Reading an antibody interface with ribonuclease VapC, swap by swap

The starting design is an antibody Fv whose heavy and light variable domains sit across a patch of helices and loops on the bacterial ribonuclease VapC. Every structure and binding outcome here is computed, and none is measured.

Target sequence: MIIDTSALIAVLTGEEGSEALVEAIVAERGGIPAPAMVEFVRVASNQRFGLRAEAEDMLAKFERRGCATLAFTHDHARIANEAEPLYGSGNGNGGPLNLLDLMVYAVARERGEPLLCTGKDFAVTDIALHKASRPW

Starting design: VH: EVQLVESGAEVKKPGSSVKVSCKASGGTFSGYFISWVRQAPGQGLEWMGRILPSRGVTRYAQKFQGRVTITADESTSTAYMELSSLRSEDTAVYYCARIDAGYSDDDKEYWGQGTTVTVSS VL: QSALTQPASVSGSLGQSVTISCTGTSSDVENLVNPSWYQQHPGKAPNLMIYDNKRQSGVSNRFSGSKSGNTASLTISGLQAEDEADYYCSSYLPAGRKVFGGGTKLTVL

Here is the predicted structure of the unmutated complex.
């Protein structure tokens, strides 16, 4: 399974249902796309959040449990660019996926693995969501 | 509907401590910051601090560092603010507020009704 | 003194517009972070109206927020009697801390 930033934030903040996300990550040794890792730390570092140390500790714990960091490649860039007119929120397209979401989408699509996420944005795309996802 | 219910009004002597509770009904503290804000009579709002209950992480305003302790119990959906070494200028209404810790633009804040604390000799 | 400066009072006539300013006055608020606006009626808890220049759910479109440099502004158009209240701005400080402005009393004439 591929782990989106939204799932990482849900675990960090202890959102309702986050225990199921942790169980899925631990049991299946999910992969975190490198762009999602960068976004996660940046969001946690926002002055409103003030949780950078907690986020870095959480990533270290998942790495020790065998979660991989997944590279963002040239092939992922092509997939993200092809998806942009279909699902992208930029350039007046009106879709739900911002730039970083398109990058995560591309990694999940290329690997053919379900995405672990929260929120509605990915639910309208052609990728499968992991059963522990909260697509609302 | 989420409601935050605070403990009742208190009258305290200088040098004592007060502990105000804030209980969520119709909702949860999961995924939210619980903040404490006070307002002295005829004065403005003053942010005191916050907690993320799921992690026990606190942040305090510099002014209250060393005098304020914020805690939470997730099993009862209750947050607490304790202010020590009370002085007459600590006479105020003390509010709790639940603020979304997530990344959403459209989440509401919920505020308690306020707890009046009077410090007098 | 608060690190955020607001006028102590503003007034406007029914149906007109008013703007309330909020300016950072210390190095910690040289750039306002997620500036927000709260309305407070007497005896009531504050109510969040604007977060980072976005109206909150259920807030009239007569309320709008903007930011230019180190100053945030709340504009209330089409003034109504119920708009008479105290208004507070806020900004985030480093490490997840927060500060409020001193407040502005709006009188509707």
């Amino acid at each position: 399974m591929i782990i989106d930033t939204s799932a990482l934030i849900a675990v960090l903040t202890g959102e309702e249902g986050s225990e199921a996300l942790v169980e899925a990550i631990v049991a299946e040794r999910g992969g975190i796309p490198a762009p999602a890792m960068v976004e996660f730390v940046r969001v946690a570092s926002n002055q409103r959040f003030g949780l950078r140390a907690e986020a870095e500790d959480m990533l270290a714990k998942f790495e020790r449990r065998g979660c991989a960091t997944l590279a963002f490649t040239h092939d992922h860039a092509r997939i993200a660019n092809e998806a942009e007119p279909l699902y992208g929120s930029g350039n007046g397209n009106g879709g739900p996926l911002n730039l970083l979401d398109l990058m995560v989408y591309a990694v999940a699509r290329e690997r053919g693995e379900p995405l672990l996420c929260t929120g509605k944005d990915f639910a309208v795309t052609d990728i499968a969501l992991h059963k522990a996802s909260r697509p609302w | 509907e989420v409601q935050l219910v605070e403990s009742g009004a208190e009258v305290k002597k200088p040098g004592s401590s007060v502990k105000v509770s804030c209980k969520a009904s119709g909702g949860t503290f999961s995924g939210y910051f619980i903040s404490w804000v006070r307002q002295a009579p005829g004065q403005g709002l003053e942010w005191m601090g916050r907690i993320l209950p799921s992690r026990g992480v606190t942040r305090y305003a510099q002014k209250f560092q060393g005098r304020v302790t914020i805690t939470a119990d997730e099993s009862t959906s209750t947050a607490y603010m304790e202010l020590s070494s009370l002085r007459s200028e600590d006479t105020a209404v003390y509010y709790c507020a639940r603020i979304d810790a997530g990344y959403s633009d459209d989440d509401k804040e919920y505020w308690g009704q306020g707890t009046t604390v009077t410090v007098s000799s | 003194q608060s690190a955020l400066t607001q006028p102590a009072s503003v007034s406007g006539s029914l149906g007109q517009s008013v703007t309330i300013s909020c300016t950072g006055t210390s190095s910690d608020v040289e750039n306002l972070v997620n500036p927000s606006w709260y309305q407070q009626h007497p005896g009531k808890a504050p109510n969040l109206m604007i977060y980072d220049n976005k109206r909150q759910s259920g807030v009239s479109n007569r309320f709008s927020g903007s930011k230019s440099g180190n100053t945030a502004s709340l504009t209330i158009s089409g003034l109504q009697a119920e708009d008479e209240a105290d208004y507070y701005c806020s900004s985030y400080l480093p490490a997840g801390r927060k500060v409020f402005g001193g407040g502005t009393k709006l009188t509707v004439l």

Numbering is sequential along each chain, with no antibody scheme. Antibody residues are marked heavy or light.

Heavy G31, S54 and R55 hydrogen-bond to the target backbone from V11 to G14, where a helix runs into a loop. Heavy R50, heavy R59 and light G96 bond to the backbone of another target loop, Q47 to G50, while heavy F33 and light Y92 rest against its side chains. Each mutant is compared with the baseline, meaning the best design so far.

Does heavy G31A/light P94G disrupt association with the target?

Result: No, predicted association is about the same, and the baseline stays. Heavy G31, in CDR-H1, makes backbone hydrogen bonds to target T13 and G14, which alanine trades for contact with target E15. In CDR-L3, light P94 rests on target Q47, whereas glycine bonds to it through the backbone. Neighbouring contacts also shift, so gains and losses may cancel.

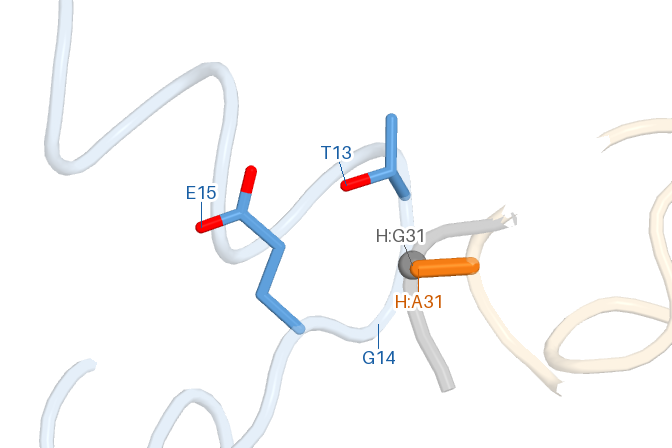
Heavy G31A beside target T13, G14 and E15, with the old side chain in gray, the new one in orange and target residues in blue. Dashes in these pictures mark polar contacts in a single prediction; the discussion ignores those that don't recur across predictions.

If heavy R59G were built, would it beat the baseline?

Result: Probably not; it is predicted to fall short. Heavy R59 reaches from CDR-H2 to the backbone of target G50, a bond that glycine has no side chain to make. That loss is a plausible cause, although the mutant cannot be placed reliably on the target.

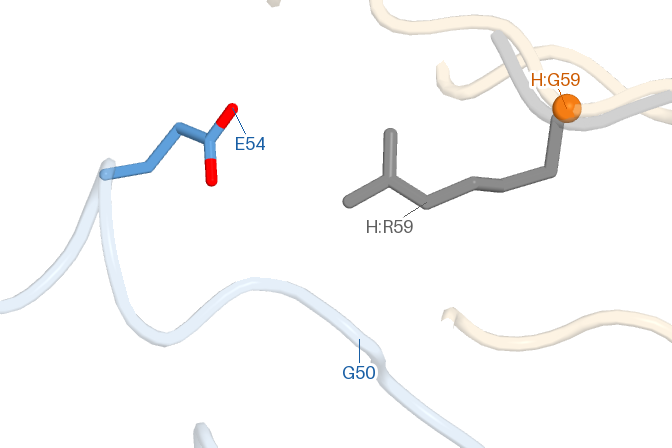
Heavy R59G with target G50 and E54.

Can heavy R55F be regarded as beneficial for engaging the target?

Result: No, it is predicted to be severely detrimental. Heavy R55, in CDR-H2, bonds to the backbone of target V11 and L12 and lies against L12. Carbonyls near a helix end suit hydrogen-bond donors, and phenylalanine offers none. This may explain the drop, though the mutant's position is uncertain.

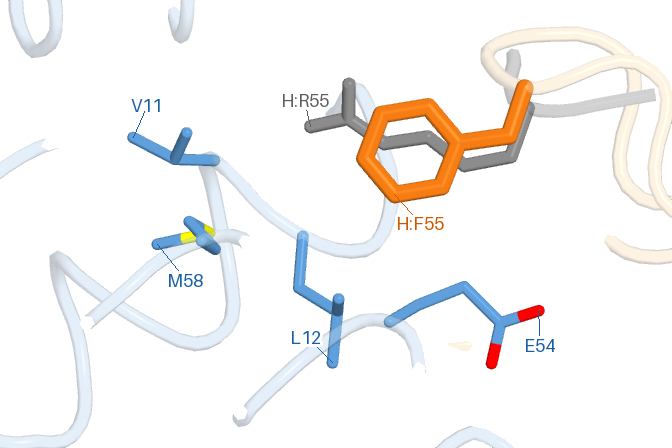
Heavy R55F with target V11, L12, E54 and M58.

Does light G96R raise, lower or preserve binding?

Result: It lowers predicted binding. Light G96, in CDR-L3, pairs backbone to backbone with target Q47. Such a close approach may leave little room for arginine, or may need glycine's flexibility. No dependable structure of the complex emerges to settle this.

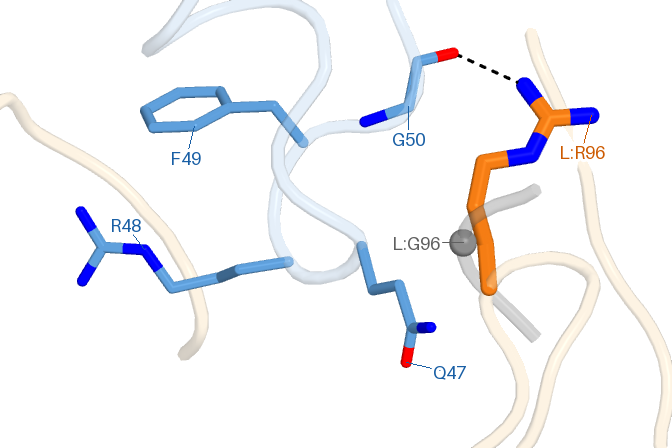
Light G96R with target Q47, R48, F49 and G50.

How does light L93I change binding?

Result: It leaves predicted binding much as it is, and the swap is not kept. Leucine and isoleucine both only graze target Q47 from CDR-L3. Exchanging similar hydrophobic side chains at so marginal a contact probably changes little that the target meets.

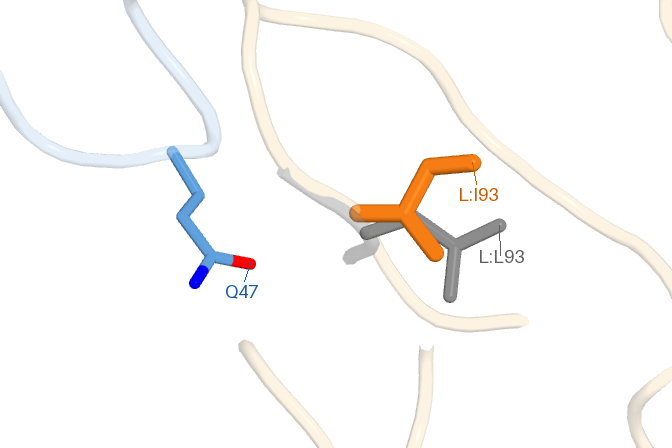
Light L93I with target Q47.

Does light A95E disrupt association with the target?

Result: No, predicted association is greatly promoted, and this mutant becomes the baseline. Alanine at this CDR-L3 position only brushes target Q47 and G50, and so does glutamate. Elsewhere, heavy F33 gains contact with target L51, and heavy L52 with target T13. A negative charge might suit a loop carrying target R48, but no salt bridge appears, and the contacts do not explain so large a gain.

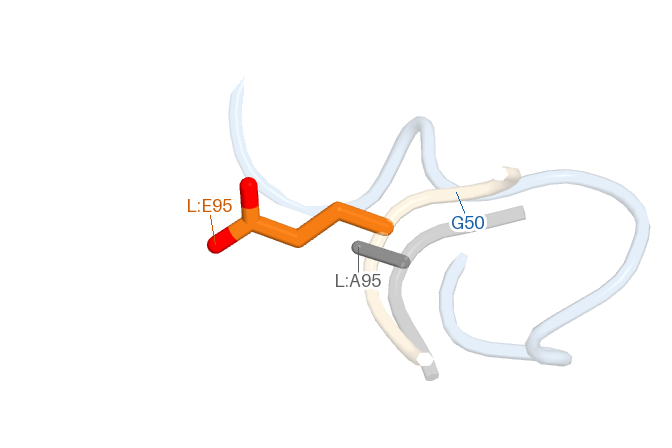
Light A95E with target G50.

If heavy S104H were built on this baseline, would it bind better?

Result: Probably not; the two are predicted to be even, so serine stays. Neither side chain holds a lasting contact with the target from this CDR-H3 position. Histidine can both pack and hydrogen-bond, but it finds no partner here.

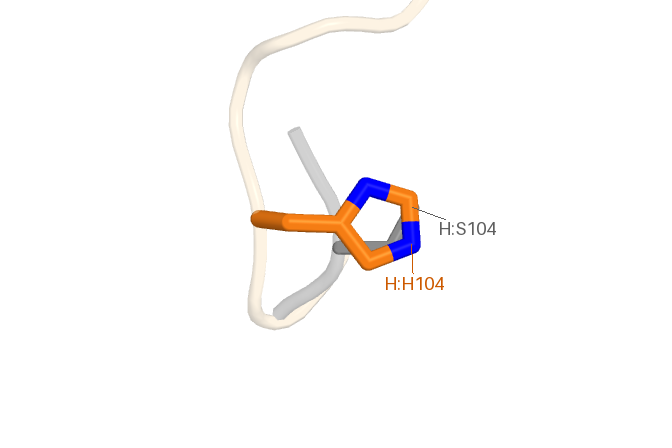
Heavy S104H, with no target residue near enough to draw.

Can heavy G31S be regarded as beneficial?

Result: No, it is predicted to be detrimental. The backbone bond from heavy G31 to target G14 gives way to serine resting on target T13 and E15. Heavy L52 and A101 both lose contact with target T13, and heavy L52 also leaves target L51. Alanine gave up the backbone bonding too, without a net penalty, though alongside a second swap. The wider loss of packing may therefore be part of the cost.

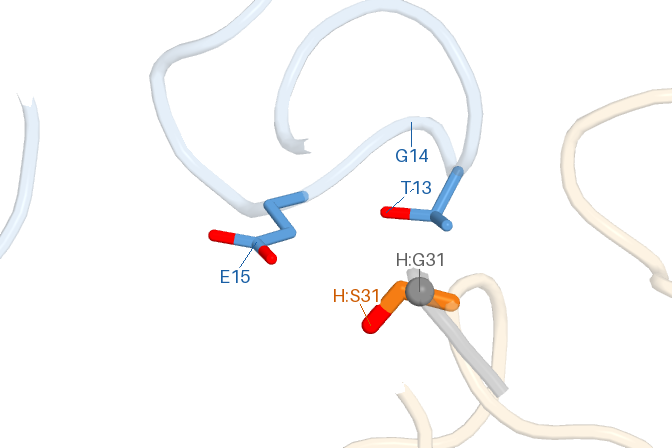
Heavy G31S with target T13, G14 and E15.

Does heavy R59K raise, lower or preserve binding?

Result: It lowers computed binding. In this baseline, heavy R59 bonds to the backbone of target G50 and forms a salt bridge with target E54. Lysine keeps the charge but only skims target G50. Since glycine also falls short, the position seems to need arginine's reach and its broad, hydrogen-bonding tip.

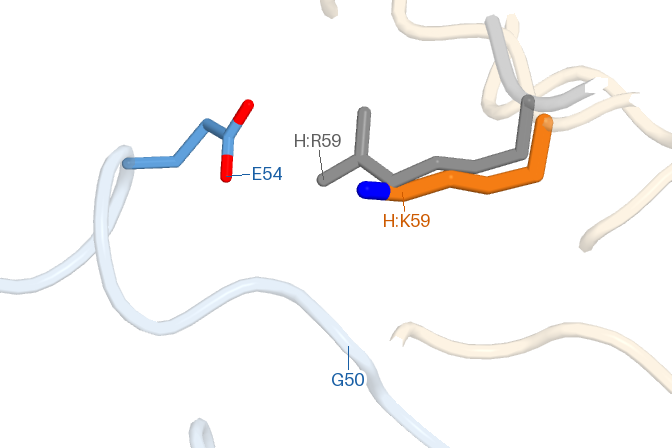
Heavy R59K with target G50 and E54.

How does light P94G alone change binding?

Result: Predicted binding is about unchanged, and proline stays. Light P94 lies against target Q47, which glycine hardly reaches. Together with the even result of the earlier pair, this suggests that the proline ring contributes little.

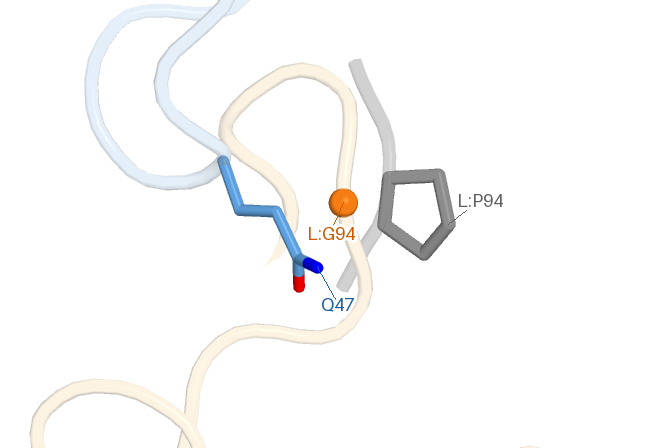
Light P94G with target Q47.

Does heavy R55V disrupt association with the target?

Result: Yes, predicted association is badly disrupted. Arginine bonds to the backbone of target L12 and packs against that residue, while valine makes only glancing contact. New contact between heavy S54 and target G14 does not compensate. Large and small hydrophobic replacements both fare poorly, which points to a need for a long hydrogen-bond donor.

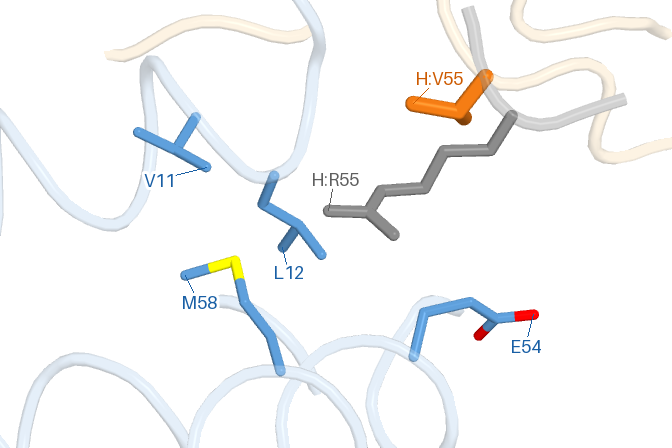
Heavy R55V with target V11, L12, E54 and M58.

Would heavy V57A, if built, beat the baseline?

Result: Probably not; they are modelled as even, and the baseline holds. Heavy V57, in CDR-H2, leans on target E54, whereas alanine scarcely meets target L51 and E54. Heavy R55 meanwhile picks up contact with target E54 and a bond to the backbone of target V11, perhaps offsetting the loss.

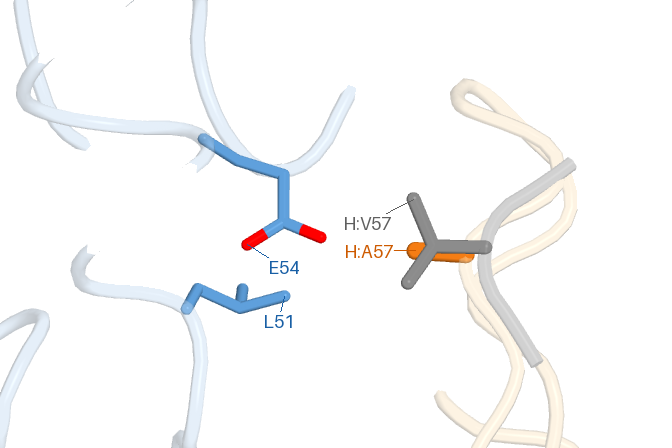
Heavy V57A with target L51 and E54.

Can heavy V57F/D107Y be regarded as beneficial?

Result: Yes, the pair is predicted to be beneficial, and both swaps join light A95E in the baseline. Phenylalanine covers target L51 as well as the E54 that valine touched. In CDR-H3, heavy D107 has no stable target contact, but tyrosine lies against target R48. Some packing is lost nearby, including that of heavy L52 on target L51. Aromatic rings suit both leucine and the flat face of arginine, so either swap could help, and neither can take the credit alone.

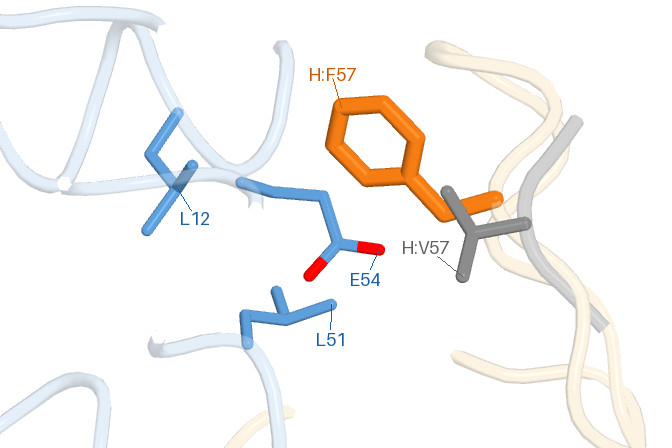
Heavy V57F with target L12, L51 and E54.

On this baseline, does heavy S104H raise, lower or preserve binding?

Result: It raises predicted binding and is carried forward. Serine still has no steady partner, but histidine now hydrogen-bonds to and rests on target T118, in a separate loop. Light E95 gains a backbone bond to target Q47, while heavy S54 loses its bond to target T13. The same swap was neutral earlier, so heavy V57F/D107Y may have shifted CDR-H3 enough to bring histidine within reach.

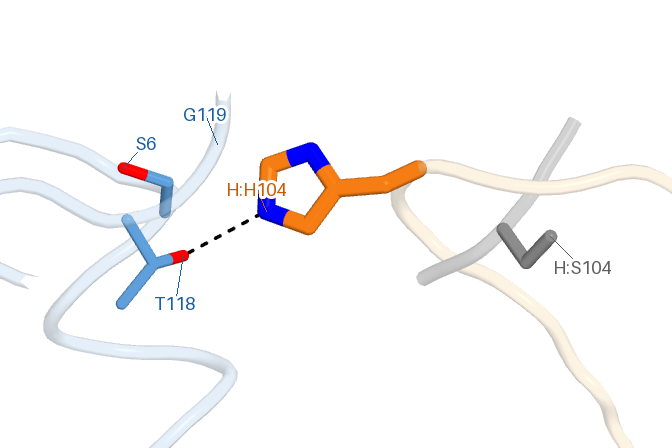
Heavy S104H with target S6, T118 and G119, the old binder laid onto the new pose.

How does heavy F33V change binding?

Result: It erodes predicted binding. Heavy F33, in CDR-H1, spans the hydrophobic side chains of target F49 and L51, and valine keeps hold of neither. Hydrogen bonds rearrange too, with heavy G31 releasing target G14 and heavy R50 releasing target R48. Valine is hydrophobic but probably too short to fill this space.

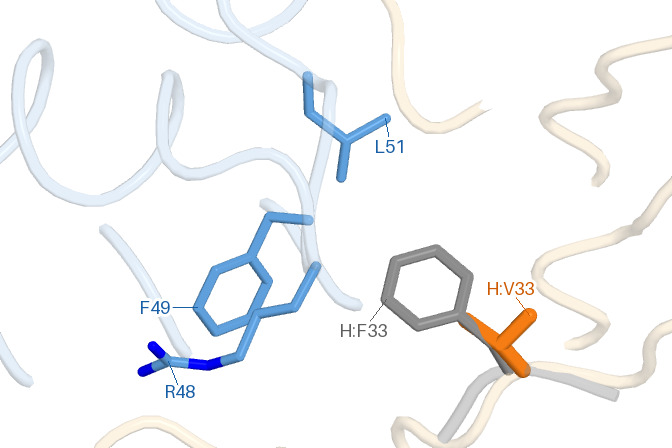
Heavy F33V with target R48, F49 and L51.

Does heavy A101L/Y107K disrupt association with the target?

Result: Yes, modelled association is disrupted. Heavy A101, in CDR-H3, nestles against target R48 and F49 and bonds to R48 through its backbone. Leucine touches target T13 and F49 but lacks that bond. Lysine, like the tyrosine it replaces, contacts target R48, though it brings like charges together. Extra bulk, repulsion or both could be responsible.

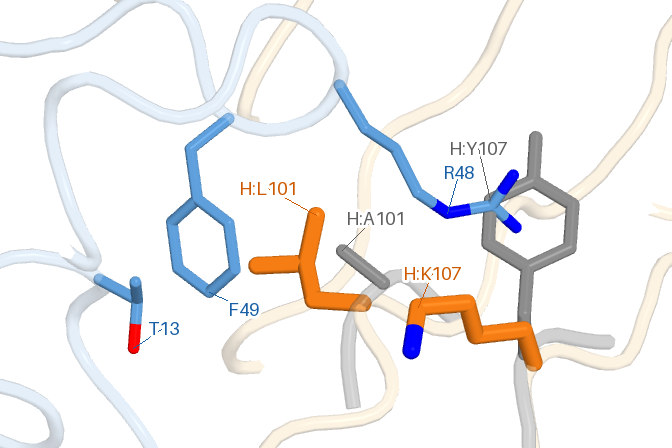
Heavy A101L/Y107K with target T13, R48 and F49.

If heavy R55S/Y103A were built, would it beat the baseline?

Result: Probably not; it is predicted to fall far short. Serine loses arginine's bonds to the backbone of target V11 and L12, along with its packing on T13 and G14. In CDR-H3, heavy Y103 lies across target S6, I9 and V43, all in helices, while alanine merely brushes target F49. The other heavy R55 mutants suggest that losing arginine could suffice, so the tyrosine's share is unknown.

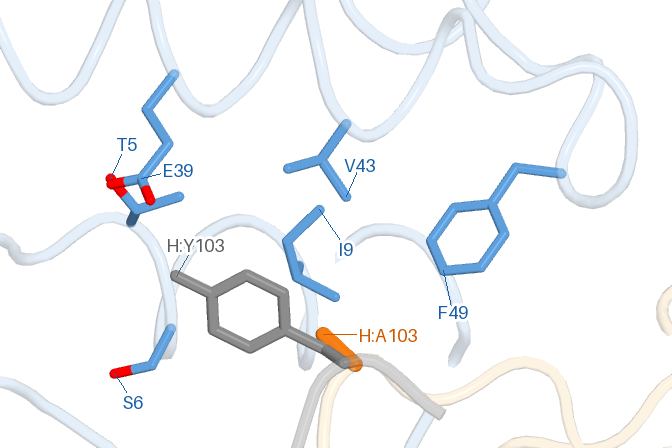
Heavy Y103A with target T5, S6, I9, E39, V43 and F49.

The best design overall carries heavy V57F/S104H/D107Y and light A95E. It is predicted to bind far better than the start, and its interface is modelled with confidence.

Final design: VH: EVQLVESGAEVKKPGSSVKVSCKASGGTFSGYFISWVRQAPGQGLEWMGRILPSRGFTRYAQKFQGRVTITADESTSTAYMELSSLRSEDTAVYYCARIDAGYHDDYKEYWGQGTTVTVSS VL: QSALTQPASVSGSLGQSVTISCTGTSSDVENLVNPSWYQQHPGKAPNLMIYDNKRQSGVSNRFSGSKSGNTASLTISGLQAEDEADYYCSSYLPEGRKVFGGGTKLTVL

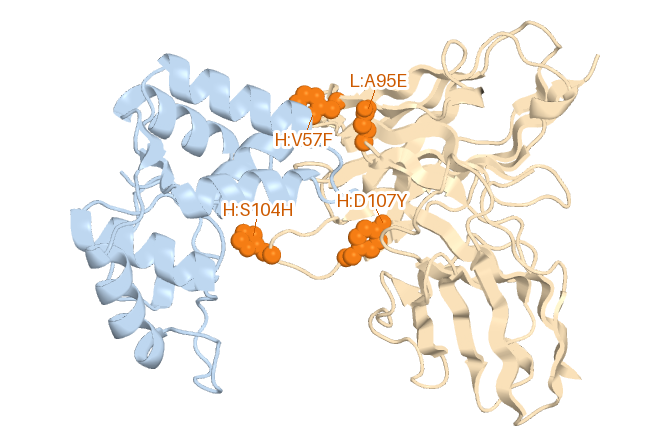
The final complex, with the target in pale blue, the binder in pale orange and side chains that differ from the start as orange spheres.

What, then, does VapC want from a binder? The predictions favor long hydrogen-bond donors aimed at its exposed backbone. The clearest case is heavy R55 at target V11 and L12, followed by heavy R59, which links target G50 and E54. They also favor glycine at heavy 31 and light 96, where the starting design meets the target backbone to backbone.

Around these polar contacts, the predictions favor rings. Heavy F33 covers target F49 and L51. Heavy F57 and Y107, supported only as a pair, lie on target L51 and R48 respectively, and with them present heavy H104 reaches target T118. Heavy Y103 covers the helical surface, though it is never tested alone. Glutamate at light 95 is strongly favored, for reasons the contacts leave open.

The predictions argue against replacing either arginine, even with lysine at heavy 59, and against shrinking heavy F33. They also disfavor serine at heavy 31, arginine at light 96, and leucine at heavy 101 combined with lysine at heavy 107. Light 93 and 94 tolerate the swaps tried, which suggests they carry little of the interface.